# Minibinder design against a phage integrase family protein from Lachnospiraceae

The target is a phage integrase family protein from Lachnospiraceae, and the binder is a 63-residue minibinder.

Target sequence: MNKRTKALDEETYKWILSVMREGFTYHGVDYRANERIATVLILEYNLGLRVGDILNLTVDSFVKDCSRYRLDIYEQKMGKYRNFNVPDEVYQFIRDYAYEHNISPKSKLFLITERAVLKHLKVVCEFLKLTGIGSHSFRKVLINS

Starting design, the first working design: QEKLKMLLKLAERVVKQGPSEELFKWLEKRFEKALKKAKKKSKEVKKYKKKFKKIMKEYKKLQ

Backbone model:
Amino acid sequence: MNKRTKALDEETYKWILSVMREGFTYHGVDYRANERIATVLILEYNLGLRVGDILNLTVDSFVKDCSRYRLDIYEQKMGKYRNFNVPDEVYQFIRDYAYEHNISPKSKLFLITERAVLKHLKVVCEFLKLTGIGSHSFRKVLINS
Amino acid sequence: QEKLKMLLKLAERVVKQGPSEELFKWLEKRFEKALKKAKKKSKEVKKYKKKFKKIMKEYKKLQ
């Protein structure tokens, strides 16, 4: 099972995000630009969390610890608390997203289901003729290190 | 400029794997838009434009 789900290389990651952000037409169906799902996958790629846990994040999930930011979360599937350092660039990206969309610090960053994320990713991968890619492919930092 | 390089690499991959018309139309449109925003006098931009044009000609011959 796990050997067929190779880590997503950076070029393929960028192709998928570009298609999502620009929108596309596939089998005569127009798929509008989807910045929300693209942002969810960007965070999965950079944080190494499962999509379900990304969808539970708030700005308040990030806690200042000295000169760094840490992410303190409860991972639903594993039933465990996790904390780890977050690069300043990732934190700033999240703050900018919340500001642009008028999201309060206690509110979930993304009001969308995991099913919707996975469904859209599947269509994008079909459009690009990519195989063997699921949401877990975006967790390359944790899976490959 | 980085977007042009990314789109060029995607075009190179897709022409080898048996392209779809929708994907090549998407690539052509996105490359043109990215080209309009780039510094057209840049050596790298001119190189990417030349390579992309060659790939699109190759695609049309496969039709």

Every structure and every binding outcome on this page was computed; nothing here was measured in a laboratory.

## 1. K9I and L10I

Two neighbours on the binder's helix 1 were changed. K9 packed against the target's E11 and formed a salt bridge with it, while L10 packed on the target's W15 and L128.

The modelled interface deteriorated sharply, and the working design stayed as it was. I9 leaned on E11 and W15 without a salt bridge, and I10 kept W15 but lost L128. M6 lost its backbone H-bond to W15, and R13 lost its H-bonds to the backbone of L128 and K129. A likely factor is that isoleucine has no charge to offer the acidic E11, though the two mutations cannot be separated.

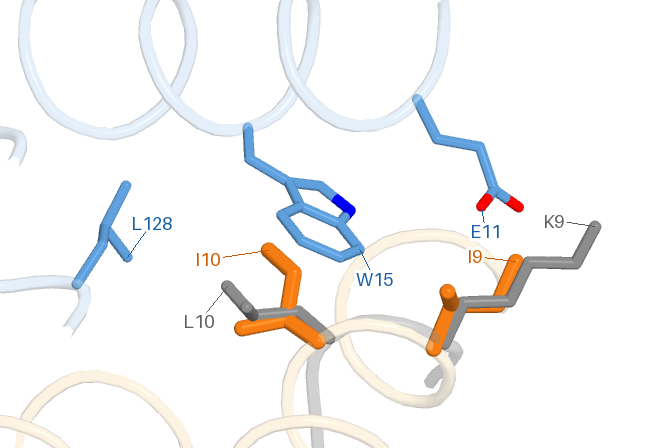
Close-up of K9I and L10I near the target's E11, W15 and L128, with old side chains in gray, new ones in orange and target residues in blue. These views use one predicted model apiece and draw its polar contacts as dashes; the text counts only contacts that most of the models share.

## 2. R13A and E22I

R13, on helix 1, packed on the target's W15 and L130, and its side chain H-bonded to the backbone of L128 and K129. The binder's E22, on helix 2, packed on Y26 and H-bonded to the backbone of H27 and G28.

This candidate's modelled interface was far worse, so neither mutation was carried forward. The model settled on no reliable placement, leaving no new contacts to read. Both replacements are nonpolar and cannot make the side-chain H-bonds of the originals, which probably contributed.

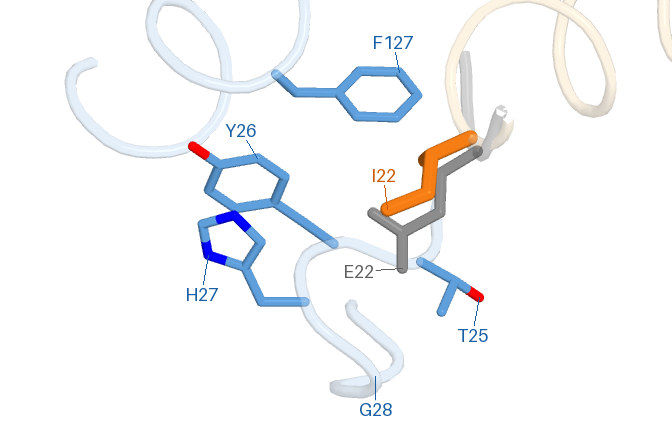
Close-up of E22I, laid onto the earlier design's pose, with the target's T25, Y26, H27, G28 and F127.

## 3. L23A, W26F and R30I

All three positions lie on helix 2. L23 packed on the target's F127 and L128. W26 packed on S18, V19, E22, F24 and F127, and its side chain H-bonded to the backbone of G23. R30 packed on the target's E22 and formed a salt bridge with it.

The modelled interface deteriorated plainly, and the working design did not change. A23 was left with only a slight contact with F127. F26 kept V19, F24 and F127 but lost S18, E22 and the H-bond to G23. I30 still packed on E22, without the salt bridge. New H-bonds from Q17 and K29 to the target's backbone did not make up the difference. The shared theme seems to be loss of size or polar function, but no single mutation can be blamed.

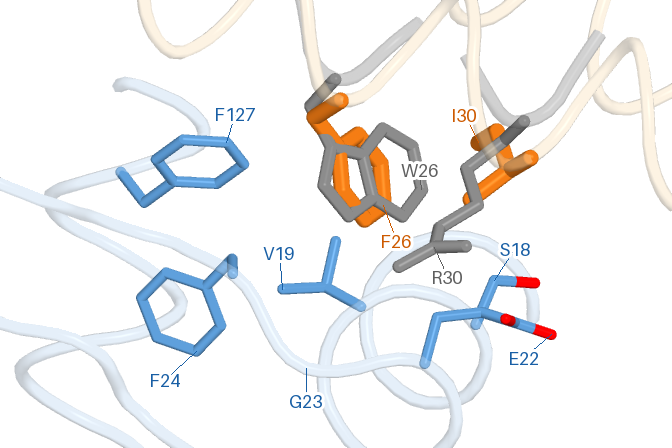
Close-up of W26F and R30I with the target's S18, V19, E22, G23, F24 and F127.

## 4. L10I, E22D and L23F

L10 packed on W15 and L128, and L23 on F127 and L128. Between them in sequence, the binder's E22 packed on Y26 and H-bonded to the backbone of H27 and G28.

A severe deterioration of the modelled interface followed, and the working design was kept. No dependable pose emerged, so the contacts cannot show which mutation did the harm. Aspartate keeps glutamate's charge but is shorter, which may have made the H-bonds at H27 and G28 harder to reach.

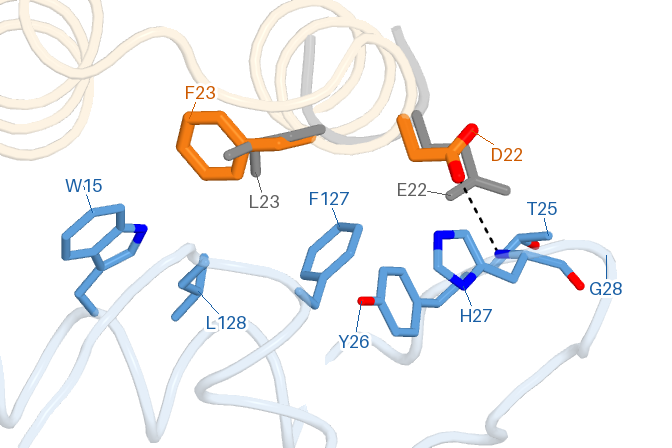
Close-up of E22D and L23F with the target's W15, T25, Y26, H27, G28, F127 and L128.

## 5. L10F, S20E and R30W

L10 packed on W15 and L128. S20, in the loop after helix 1, made only slight contact with the target's K129. R30 packed on the target's E22 and held a salt bridge with it.

Again the modelled interface was much worse, and the mutations were dropped. E20 did gain a salt bridge with K129, as opposite charges would suggest. Elsewhere, F10 kept W15 but lost L128, W30 packed on E22 without a salt bridge, and M6 lost both its packing and its backbone H-bond at W15. One possible reason is that the bulkier F10 crowded M6 away from W15.

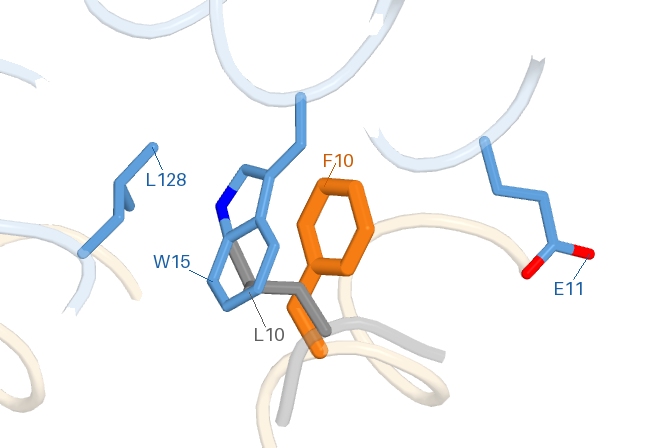
Close-up of L10F with the target's E11, W15 and L128.

## 6. L10E, E22D and L23I

The same L10 contacts with W15 and L128 were at stake, along with the binder E22's packing on Y26 and H-bonds to the backbone of H27 and G28, and L23's packing on F127 and L128.

The working design survived this candidate too, whose modelled interface declined by a wide margin. E10 still touched W15 but not L128. D22 kept Y26 and H27, added F127 and lost G28, while I23 kept both of its partners. M6 let go of W15 as L7 and W26 moved onto it, and R13 no longer packed there. A charged glutamate is a poor match for the largely nonpolar surface of W15 and L128, which may be part of the cause.

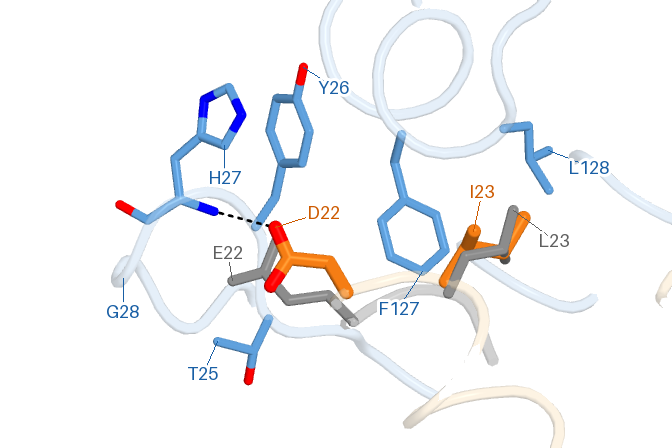
Close-up of E22D and L23I with the target's T25, Y26, H27, G28, F127 and L128.

## 7. R13H, E44K and K53E

R13 packed on W15 and L130 and H-bonded to the backbone of L128 and K129. E44 and K53, both on helix 3, had no steady contact with the target.

The modelled interface held about level, and the working design was retained. H13 still packed on W15 and H-bonded to the backbone of L128, though it gave up L130 and K129. Histidine is smaller than arginine but still polar and able to H-bond, which could explain why the swap was tolerated. The two helix 3 mutations made no target contacts.

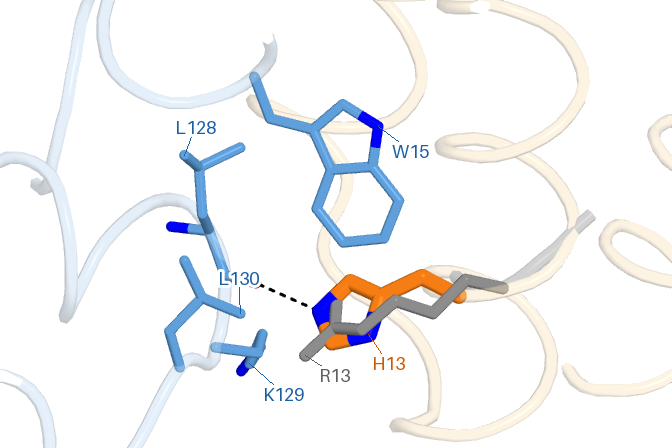
Close-up of R13H with the target's W15, L128, K129 and L130.

## 8. K3H and E22L

K3, near the start of helix 1, formed a salt bridge with the target's E22. The binder's own E22 packed on Y26 and H-bonded to the backbone of H27 and G28.

The modelled interface was clearly worse, so the working design stood. H3 made only slight contact with the target's S18 and E22. L22 was in loose contact with Y26, H27 and F127, with both H-bonds gone. Leucine has no polar group with which to replace them, a probable contributor alongside the lost salt bridge.

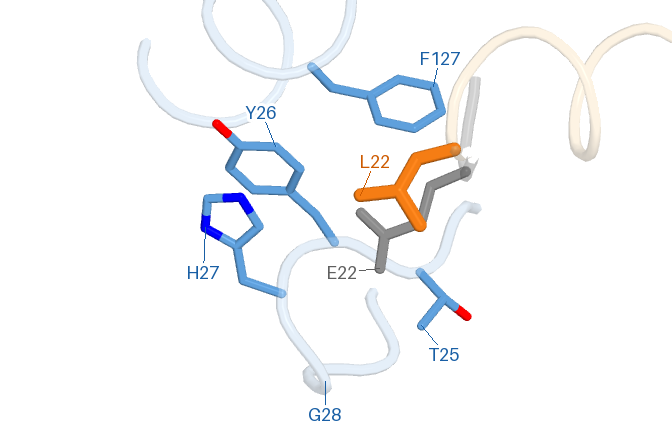
Close-up of E22L with the target's T25, Y26, H27, G28 and F127.

## 9. L10V, R13I and W26Y

L10 packed on W15 and L128. R13 packed on W15 and L130 and H-bonded to the backbone of L128 and K129. W26 packed on S18, V19, E22, F24 and F127 and H-bonded to the backbone of G23.

The modelled interface collapsed, and nothing was carried forward. With no trustworthy pose, the replacements' contacts are unknown. All three new side chains are smaller than the old ones, so lost contact area is a reasonable suspicion.

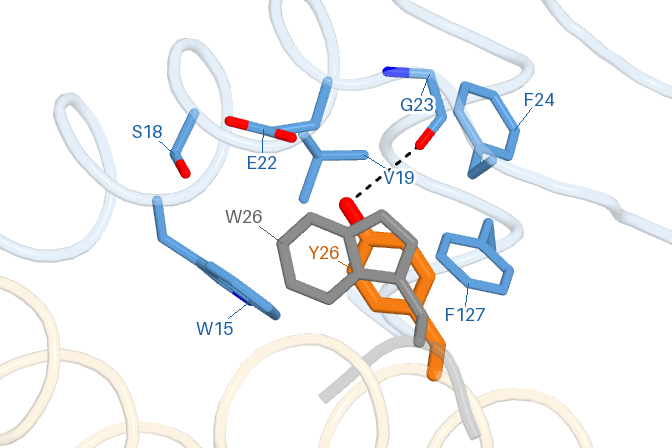
Close-up of W26Y with the target's W15, S18, V19, E22, G23, F24 and F127.

## 10. G18L and L23M

G18, in the loop between helices 1 and 2, made a backbone H-bond to K129. L23 packed on F127 and L128.

The modelled interface deteriorated, and the working design remained in place. Yet L18 kept the backbone H-bond and M23 kept both packing partners, so the listed contacts do not explain the decline.

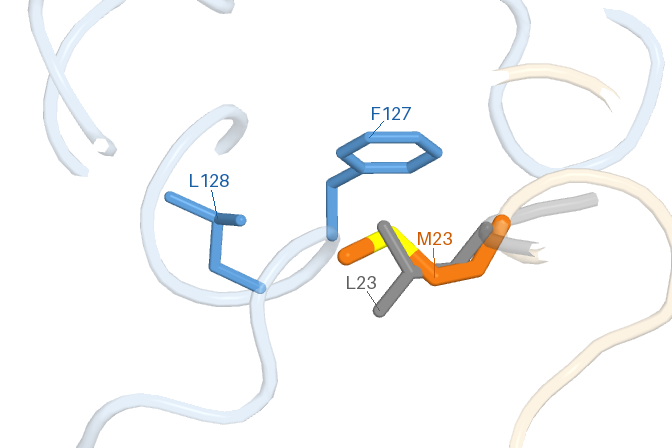
Close-up of L23M with the target's F127 and L128.

## 11. Q17D and G18S

Q17, at the end of helix 1, made slight contact with K129, and G18 made its backbone H-bond to the same target residue.

There was no meaningful change in the modelled interface, and the working design was left alone. D17 touched K129 as lightly as Q17 had, and S18 kept the backbone H-bond. An acidic residue near a lysine might be expected to help, but no salt bridge formed.

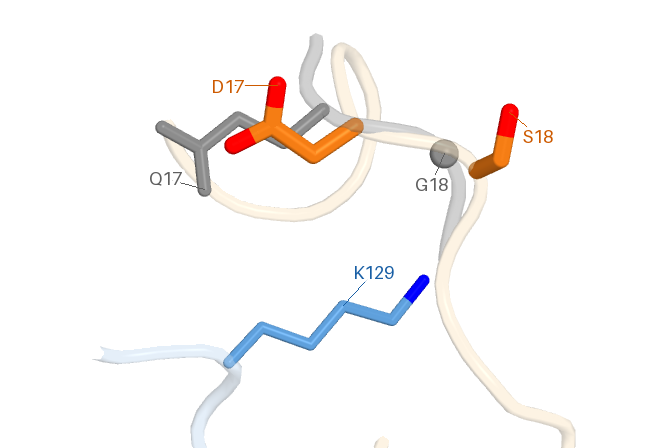
Close-up of Q17D and G18S with the target's K129.

## 12. R13L, S20D and L23Y

R13 packed on W15 and L130 and H-bonded to the backbone of L128 and K129. S20 had a slight contact with K129, and L23 packed on F127 and L128.

The result was a much poorer modelled interface, and the working design was unchanged. The model gave no reliable pose from which to read new contacts. Leucine cannot make R13's H-bonds, which may have mattered, but the other two mutations could also have contributed.

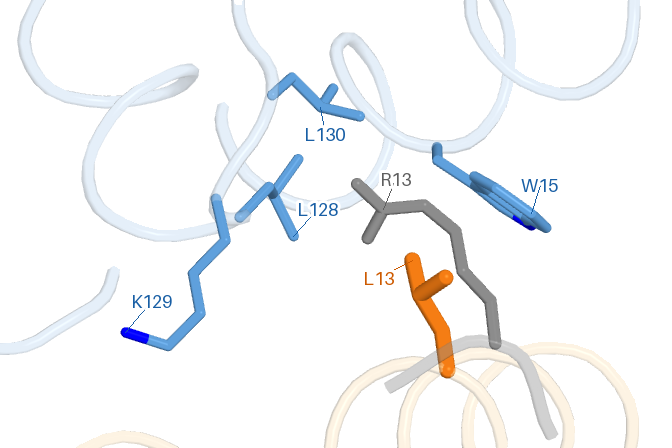
Close-up of R13L with the target's W15, L128, K129 and L130.

## 13. K3R and Q17K

K3 formed a salt bridge with the target's E22, and Q17 made slight contact with K129.

The modelled interface improved, and both mutations entered the working design. R3 kept the salt bridge and K17 kept its light touch on K129, while W26 lost its packing on the target's E22. These contacts do not account for the gain, and the two mutations were not tested apart.

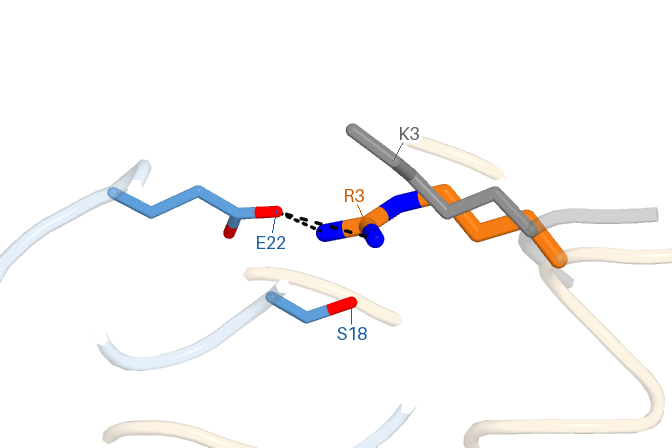
Close-up of K3R with the target's S18 and E22.

## 14. R13H and K41S

In the updated working design, R13 packed on W15 and H-bonded to the backbone of L128 and K129. K41, in the loop between helices 2 and 3, had no steady target contact.

The modelled interface was essentially unchanged, so R3 and K17 stayed and these two mutations did not. H13 kept W15 and the H-bond to L128 but lost the one to K129, while W26 regained its packing on E22. As before, a polar histidine seems an adequate stand-in for arginine.

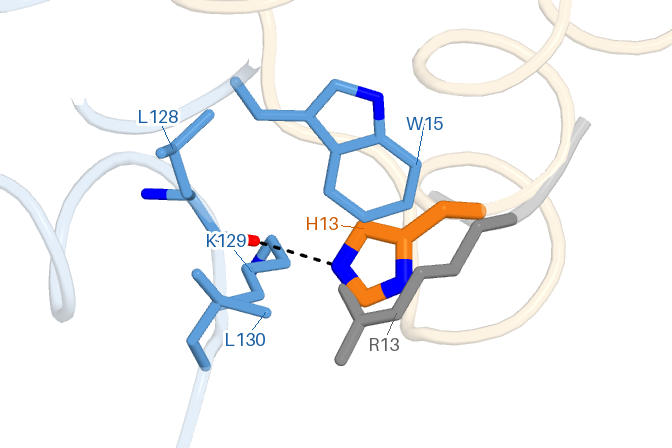
Close-up of R13H with the target's W15, L128, K129 and L130.

## 15. L10F, L23I and R30K

L10 packed on W15 and L128, and L23 on F127 and L128. R30 packed on the target's E22, formed a salt bridge with it and H-bonded to its backbone.

This candidate's modelled interface fell far below that of the working design, which was kept. I23 and K30 retained every contact of the residues they replaced. F10 lost L128, and M6 again lost its packing and backbone H-bond at W15. That pattern points towards the larger F10 disturbing its surroundings, without proving it.

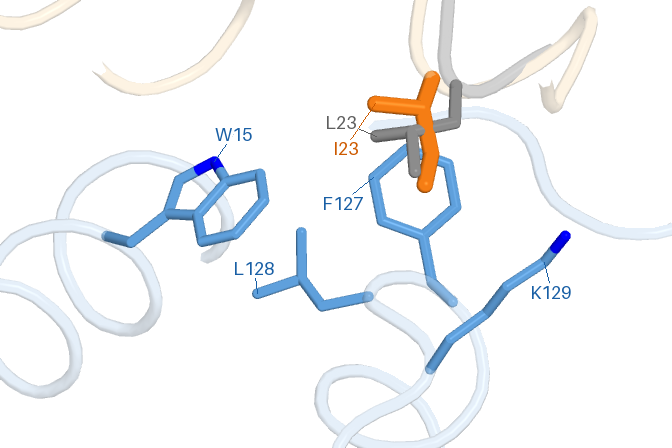
Close-up of L23I with the target's W15, F127, L128 and K129.

## 16. K9S, R13H and V14A

All three positions are on helix 1. K9 packed on E11 and formed a salt bridge with it. R13 packed on W15 and H-bonded to the backbone of L128 and K129. V14 made slight contact with L128.

The modelled interface improved, and all three mutations joined R3 and K17 in the working design. S9 packed on and H-bonded to both E11 and W15. H13 kept W15 and the H-bond to L128, while A14 had no steady contact. G18 and P19 gained backbone H-bonds to K129, and W26 packed on E22 again. M6 lost its backbone H-bond to W15, and L23 its packing on L128. Serine is small and polar, which may suit the spot between E11 and W15, but the gain belongs to the three mutations together.

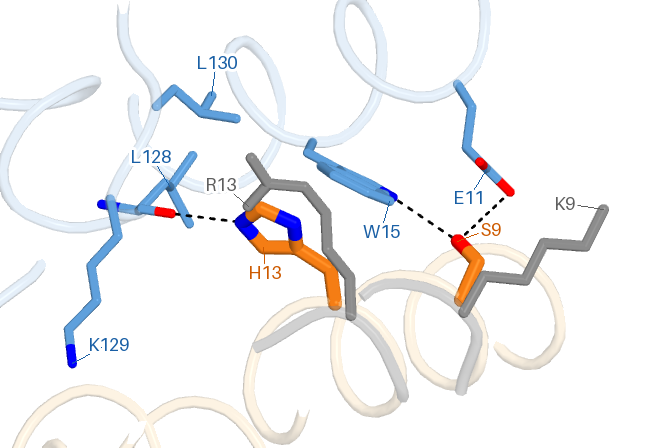
Close-up of K9S and R13H with the target's E11, W15, L128, K129 and L130.

## The overall best

The last working design was the best overall, carrying K3R, K9S, R13H, V14A and Q17K. Its modelled interface was far better than that of the starting design.

Final design: QERLKMLLSLAEHAVKKGPSEELFKWLEKRFEKALKKAKKKSKEVKKYKKKFKKIMKEYKKLQ

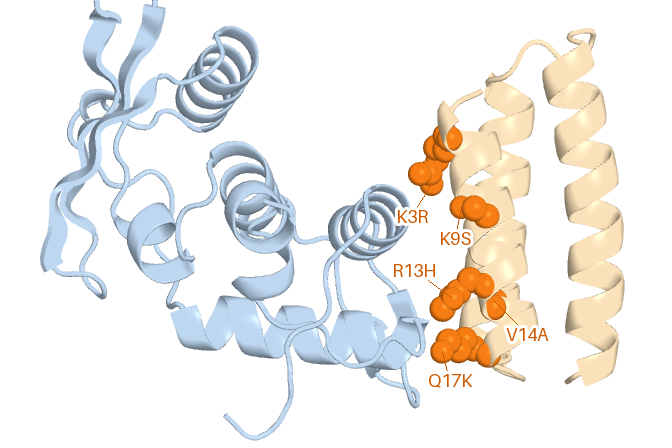
The whole final complex, with the target in pale blue, the binder in pale orange and the side chains that differ from the start as orange spheres.

## What this target wants from a binder

The predictions favor a nonpolar core on helices 1 and 2, ringed by polar and charged side chains. At position 10, leucine suits W15 and L128; every candidate that replaced it was far worse, though always with other mutations. Leucine is also the safest choice at 23, facing F127, since no candidate that changed it held level. At 26, tryptophan combines broad packing with an H-bond to the backbone of G23, and candidates with phenylalanine or tyrosine there lost ground.

Around that core, position 22 favors glutamate, which reaches the backbone of H27 and G28; shorter aspartate and nonpolar replacements appeared only in worse candidates. Positions 3 and 30 favor a positive charge facing the target's E22. Arginine served at both, while lysine at 30 kept the contacts but was tried only in a poor combination. Position 13 favors a polar side chain that can H-bond to the backbone of L128: histidine matched arginine, whereas alanine, isoleucine and leucine appeared only in far worse candidates. At 9, serine was part of an improvement and isoleucine part of a sharp decline.

The loop at 18 contributes through its backbone, and serine was tolerated there. Adding an acid at 20 to court K129 is not supported, as both candidates that did so were far worse, with other mutations present. The main things to avoid are bulk or charge at 10, and nonpolar replacements at 13, 22 and 30.